Q: The target is an ABM domain-containing protein from Actinomycetes.

Target sequence: MTVIATLELRLRPDRLDDAPAVLEEVLAETRAFPGNHGVEVLTDVEDPTHVTALERWESLEHDDAYRTWRAGDGQRPALAALLAAAPVLTRWSTSS

Starting nanobody sequence: QLQLVESGGGLVQAGGSLRLSCTASGSFALYGWFRQGPGKEREFVASITVKTSSTYYVDSVKGRFTISRDNAKNTLYLQMNSLKSEDTAVYYCAAHPGYTFGFYQHWGKGTRVTVSS

This is the structural model for those sequences.
């Protein structure tokens, strides 16, 4: 079952210029992880410190493996340093 | 031909106050003040979002500086109180349109603030 994961980020306004390079590096790892089917970066049209990574995964199991890796060996402190608040992860299935 | 014009800089004694203004021509989602002291890199001072008026300050100015905006005049302000010699800098207004990711894309030419002891 295909899964969409949204990772909602609140960027520090004083680190906004640093965010593109750091996020590009992090999301390149996401796109390369087994079972990933793409990532889009969504920017709130009314607040550029509010962005969301929209990730497509082959299954919940693939996303679970990715999250486990990101919590351990895949930790990237450079991304955490850009955030004004903890990220919010939500996982979705599509309805028809 | 743009877009952000600062004013209100000048010479002020330490402990004094000054209010900077920045008039915008155009609509933006986020405004900021930056400053560049002699021999230093440009640094962030404060920001405000247009939609929610959420403010953010660098620690060195918290409690002394207040960023605000008059939506009707499309004007950004920086009220600077309890000024210190370390606040001497050229102050820049900056803005972000909101629909792109990353950088502040629009910058004023700056207004100079000199704080004397």
């Amino acid at each position: 079952m295909t899964v969409i994961a949204t990772l909602e980020l609140r960027l520090r306004p004083d680190r906004l210029d640093d965010a593109p390079a750091v996020l590009e590096e992090v999301l390149a790892e996401t796109r390369a992880f087994p079972g990933n089917h793409g990532v889009e970066v969504l920017t709130d049209v009314e607040d550029p410190t509010h962005v969301t990574a929209l990730e497509r995964w082959e299954s919940l199991e693939h996303d679970d493996a990715y999250r486990t890796w990101r919590a351990g060996d895949g930790q990237r402190p450079a991304l955490a340093a850009l955030l004004a608040a903890a990220p919010v992860l939500t996982r979705w299935s599509t309805s028809s | 031909q743009l877009q952000l014009v600062e004013s209100g800089g000048g010479l002020v004694q330490a402990g004094g106050s000054l209010r900077l203004s920045c008039t915008a021509s155009g609509s933006f989602a986020l405004y900021g003040w930056f400053r560049q002291g002699p021999g230093k890199e440009r640094e962030f001072v404060a920001s405000i979002t247009v939609k929610t008026s959420s403010t953010y300050y660098v620690d060195s100015v918290k409690g002394r500086f207040t960023i605000s905006r008059d939506n009707a005049k499309n004007t950004l302000y920086l009220q600077m109180n309890s000024l210190k010699s370390e606040d001497t800098a050229v102050y820049y207004c900056a803005a972000h349109p909101g629909y792109t990711f990353g950088f502040y894309q629009h910058w004023g030419k700056g207004t100079r603030v000199t704080v004397s002891s």

A: All structures and binding changes here are computed predictions, not laboratory measurements.

Q: Binder K51 lies against target E46 and forms a salt bridge with it. Should K51→H be considered a gain-of-binding mutant?

A: No, it is predicted to lose binding, so the start remains the running best. The mutant cannot be placed reliably on the target. Histidine is shorter than lysine and mostly uncharged, so it probably gives up the salt bridge.

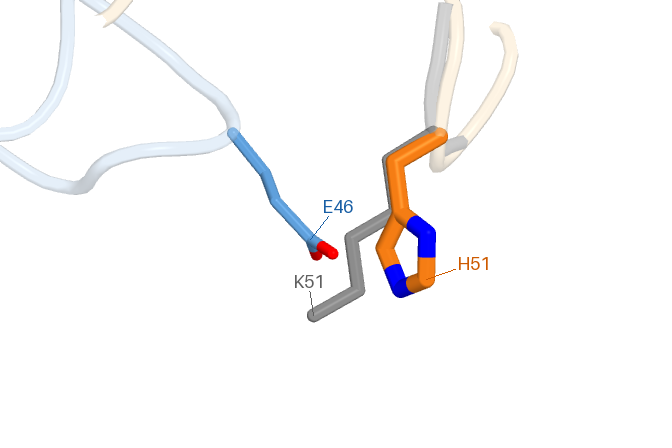
K51→H is shown near target E46, with the old side chain gray, the new one orange and the target blue. Throughout, dashed lines are the polar contacts of just the one model drawn; the discussion ignores those that don't recur across predictions.

Q: Binder G102 grazes target L16 and P20. Binder Y104 rests on L16, hydrogen-bonds to the P13 backbone and bonds to D17 through its own backbone. How's binding affected by G102→V with Y104→Q?

A: Negatively, by prediction, and the binding geometry is uncertain. Valine may crowd the target helix, or glutamine may fail to replace the ring's packing. The two effects cannot be separated here.

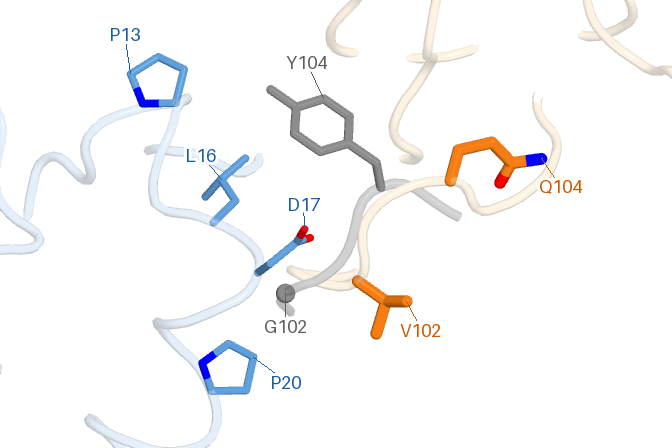
Y104→Q and G102→V are shown with target P13, L16, D17 and P20.

Q: Binder T100 only brushes target T43 and P48, as G102 does L16 and P20. Is T100→L with G102→M better, worse, or the same as the running best?

A: Worse in predicted binding, with no dependable pose to inspect. Both edits add bulk, so crowding is a possible cause.

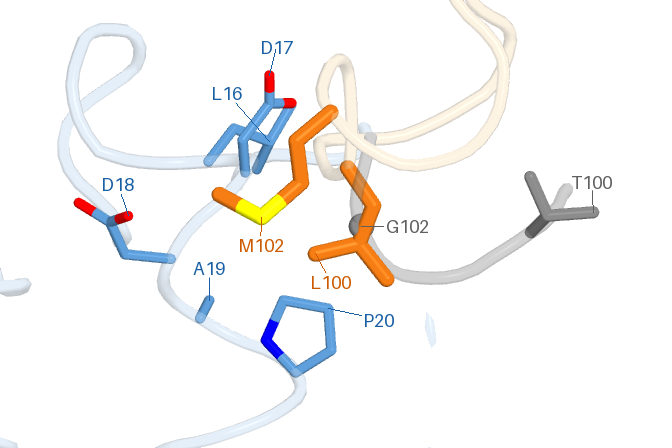
T100→L and G102→M are laid onto the earlier design's pose beside target L16, D17, D18, A19 and P20.

Q: Binder Y99 has no consistent contact, while F103 leans on target D17 and P20. Should Y99→G with F103→K be considered a gain-of-binding mutant?

A: Yes, it gains predicted binding, and both edits enter the running best. G99 makes a backbone-to-backbone hydrogen bond with target D44, and K103 lies against D17. Binder F101 also reaches target L11, while Y104 loses its bond to D17. Glycine's flexibility may let the loop approach D44, and lysine plausibly suits an acidic neighbour, although no salt bridge appears. Neither edit can take the credit alone.

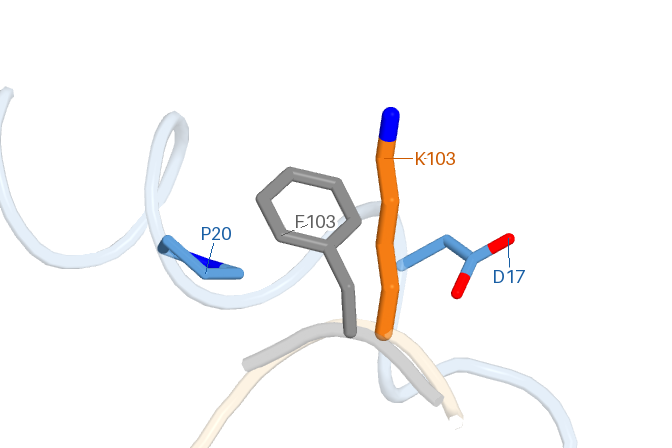
F103→K is shown with target D17 and P20.

Q: Binder K51 pairs with target E46, and K103 now touches target D17. How's binding affected by K51→N with K103→N?

A: Very negatively, the prediction says, and no trustworthy pose emerges. Each edit removes a positive charge beside a target acid, which likely weakens the attraction.

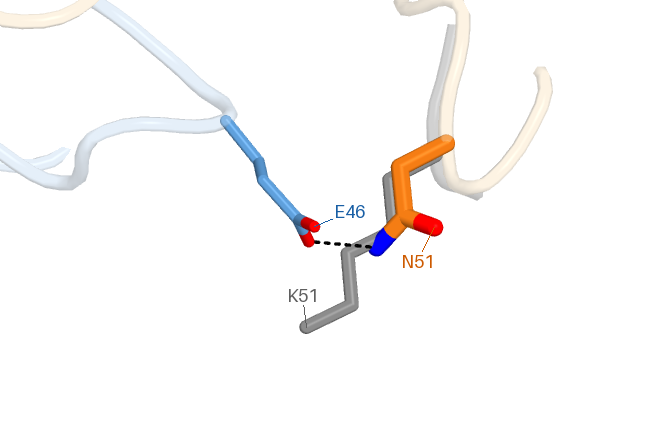
K51→N is shown with target E46.

Q: Binder T49 hardly reaches target D47, and binder S53 has no stable contact. Is T49→K with S53→G better, worse, or the same as the running best?

A: Better in modelled binding, so both edits carry forward. Binder K49 lies along target D47 and T49, forming a salt bridge with the first and a hydrogen bond with the second. G53 still has no lasting contact. Lysine's reach and charge offer a likely explanation, though the glycine could contribute through loop shape.

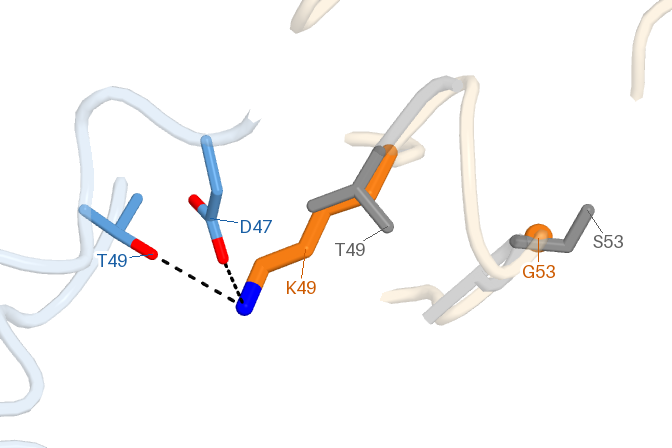
Binder edits T49→K and S53→G are shown with target D47 and T49.

Q: Binder G102 still skims target L16 and P20, and K103 rests on target D17. Should G102→F with K103→H be considered a gain-of-binding mutant?

A: No, the predicted loss is large. F102 settles against target A19, P20, L23 and V51, while binder F101 loses A19 and V51, and H103 scarcely meets D17. The new ring seems to compete with its neighbour for one hydrophobic patch, and losing the lysine's charge may add to the cost.

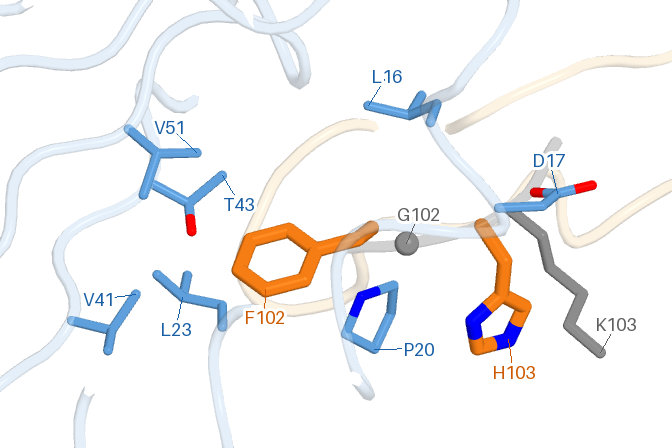
G102→F and K103→H are shown with target L16, D17, P20, L23, V41, T43 and V51.

Q: Binder A29 sits against target E46. How's binding affected by A29→N?

A: Negatively, as computed. N29 keeps that contact and adds a hydrogen bond to the E46 backbone, so the contacts don't explain the decline. In general, a new hydrogen bond need not repay the cost of stripping water from a polar group.

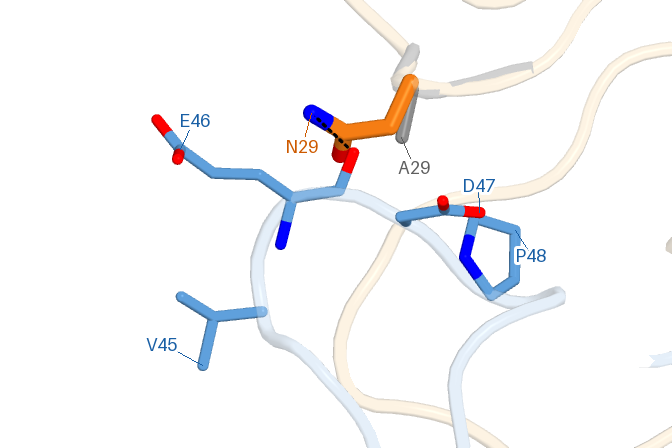
A29→N is shown with target V45, E46, D47 and P48.

Q: Binder Y56 hydrogen-bonds to target R12 and lies over P13 and D14. Is Y56→Q better, worse, or the same as the running best?

A: Worse for predicted binding. Q56 retains only the P13 contact. Glutamine can form hydrogen bonds, but apparently lacks the reach and broad face that let tyrosine span this target loop.

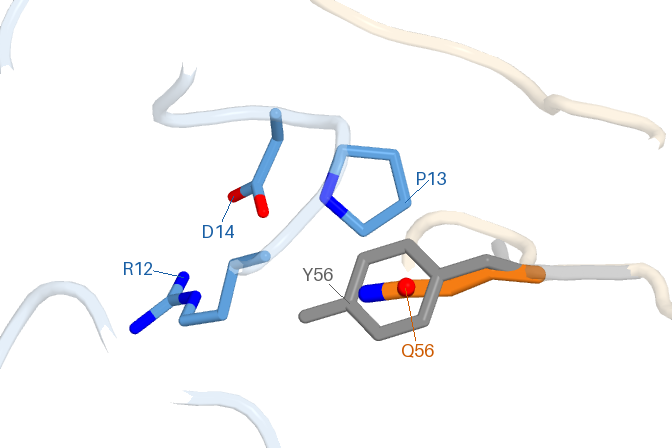
Y56→Q is shown with target R12, P13 and D14.

Q: Binder G99 has its backbone bond to target D44, and T100 lightly touches target T43 and P48. Should G99→V with T100→H be considered a gain-of-binding mutant?

A: No, it is expected to lose binding. V99 holds no steady contact, and H100 just grazes T43. The backbones of binder F101 and Y104 gain bonds to target T43 and D17 respectively, apparently without compensating. Branched valine may disfavor the loop shape that reaches D44, though histidine could share the blame.

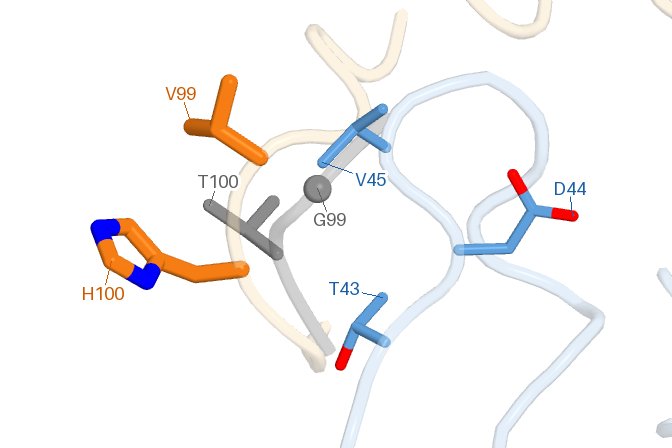
G99→V and T100→H are shown with target T43, D44 and V45.

Q: Binder A29 touches target E46, and F101 nestles among target L11, A19, P20, L23 and V51. How's binding affected by A29→H with F101→I?

A: It isn't, really, in the prediction, so the running best stands. H29 still meets E46, and I101 keeps all those partners except L11. This suggests the patch accepts a nonaromatic side chain, although the edits could have offsetting effects.

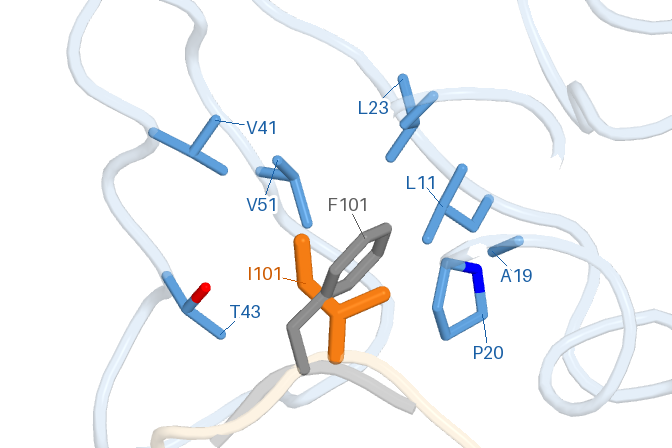
F101→I is shown with target L11, A19, P20, L23, V41, T43 and V51.

Q: With binder F101 still on that hydrophobic patch, is F101→L alone better, worse, or the same as the running best?

A: Better in predicted binding, and it becomes the running best. L101 contacts just target P20 and L23, while binder K49 now lies near the like-charged target R10. Neither change explains the gain. Leucine may simply fit the helix surface with less strain than a rigid ring.

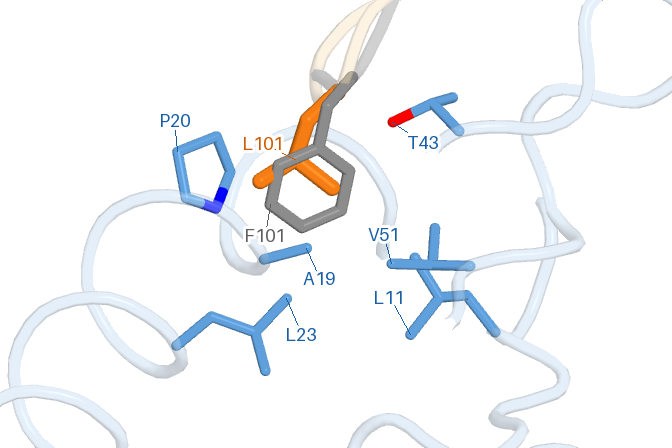
F101→L is shown with target L11, A19, P20, L23, T43 and V51.

Q: Binder A29 and L30 rest on target E46 and P48 respectively. Should A29→H with L30→M be considered a gain-of-binding mutant?

A: No, computed binding falls. Both contacts persist, M30 also reaches target T49, and the binder G99 backbone bonds to target T43. Binder K49 is no longer near target R10, but Y104 loses its hydrogen bond to the target P13 backbone. The new side chains may shift the binder enough to sacrifice that bond.

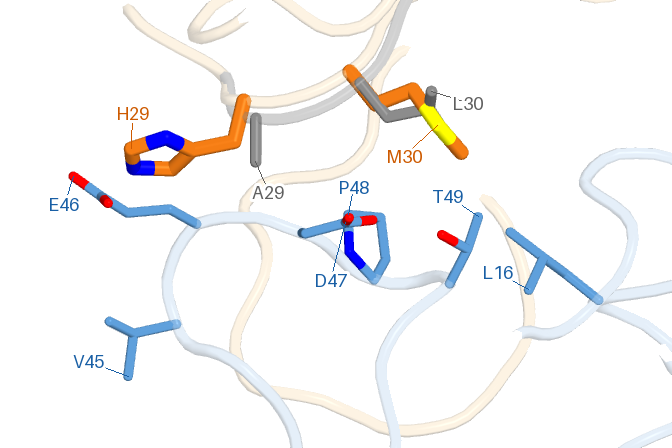
L30→M and A29→H are shown with target L16, V45, E46, D47, P48 and T49.

Q: Binder K49 sits near target R10 and bonds to target D47 and T49, while G99 bonds to target D44. How's binding affected by K49→Y with G99→L?

A: Negatively, by a wide predicted margin, and the placement is too uncertain to read contacts from. Tyrosine cannot form the salt bridge, and leucine restricts the backbone more than glycine, so both holds on the acidic loop may suffer.

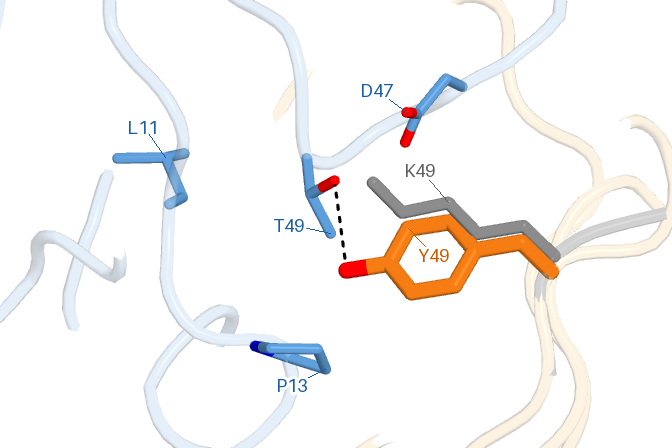
Binder edit K49→Y is shown with target L11, P13, D47 and T49.

Q: Binder L30 touches target P48, while Y104 bonds to the target P13 backbone and leans on L16. Is L30→F with Y104→N better, worse, or the same as the running best?

A: Far worse, as modelled. F30 spreads across target P13, L16, P48 and T49, while N104 makes only a backbone bond to D17. Binder G99 gains a backbone bond to target T43, L101 reaches T43 and V51, and K49 leaves R10, but Y56 loses its bond to R12. The added contacts seemingly cannot replace what the tyrosines provide.

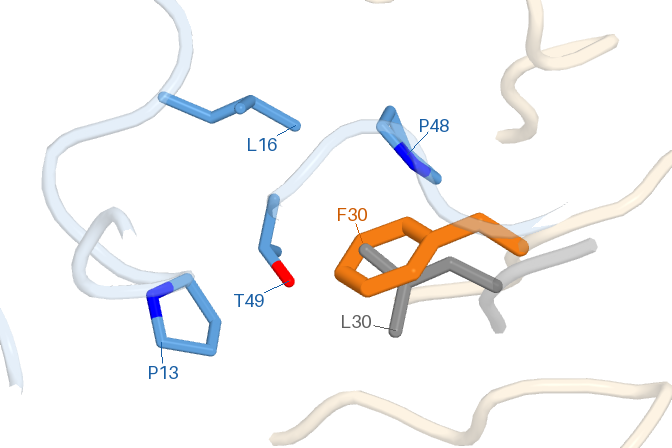
L30→F is shown with target P13, L16, P48 and T49.

Q: Binder Y104 keeps its contacts with target P13 and L16 in the running best. Should Y104→A alone be considered a gain-of-binding mutant?

A: No, predicted binding drops sharply. A104 has no persistent contact, and binder K103 loses target D17. Binder L101 gains a backbone bond to target T43, and K49 again moves clear of R10. This single edit isolates the tyrosine's importance, probably as an anchor that also positions its neighbours.

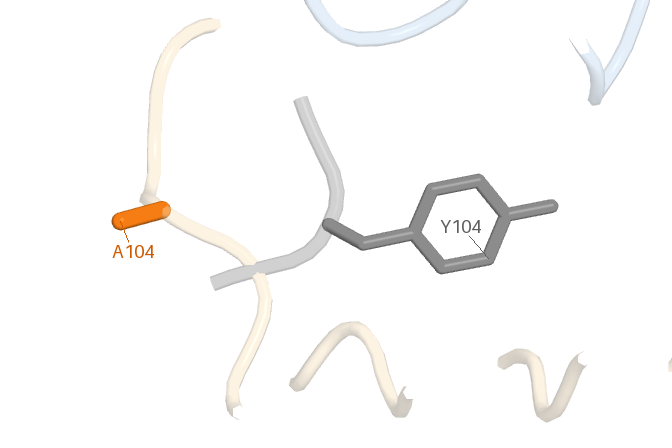
Y104→A is shown with the old binder laid onto the new pose and no target residue close enough to draw.

Q: Which design ranks highest overall?

A: The one carrying T49→K, S53→G, Y99→G, F101→L and F103→K. Its predicted binding is far better than the start's, with moderate confidence in the modelled interface.

Its sequence is: QLQLVESGGGLVQAGGSLRLSCTASGSFALYGWFRQGPGKEREFVASIKVKTGSTYYVDSVKGRFTISRDNAKNTLYLQMNSLKSEDTAVYYCAAHPGGTLGKYQHWGKGTRVTVSS

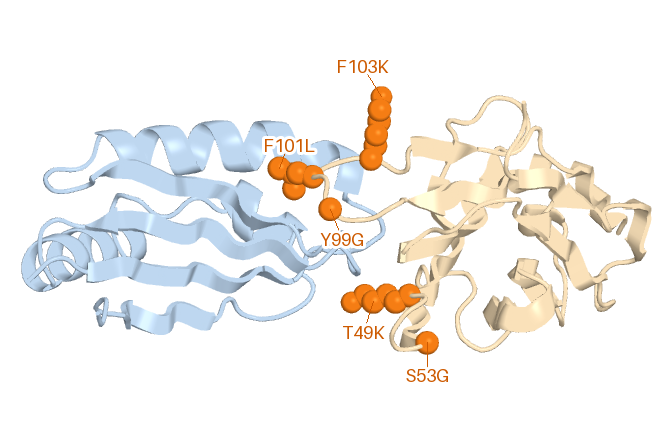
The whole final complex is shown with the target pale blue, the binder pale orange and side chains that differ from the start as orange spheres.

Q: What does this target want from a binder?

A: The predictions favor positive side chains beside its acids: binder K51 at target E46, K49 at D47 and K103 at D17, though only K51 is tested alone. They also favor tyrosines at binder 56 and 104, combining ring packing with hydrogen bonds around target R12 to L16. Binder F44 and H96 touch the target too, but their importance is untested.

For the hydrophobic helix surface at target P20 and L23, the predictions prefer leucine to phenylalanine at binder 101. On evidence from paired edits, they favor glycine at 99, whose backbone meets target D44, and at 102. Binder A29 and L30 suit the target loop at E46 and P48.

They argue against removing those lysines or tyrosines, putting asparagine at 29, or adding bulk at 99, 100 and 102. Extra contacts alone are a poor guide, since several mutants gain them while losing predicted binding.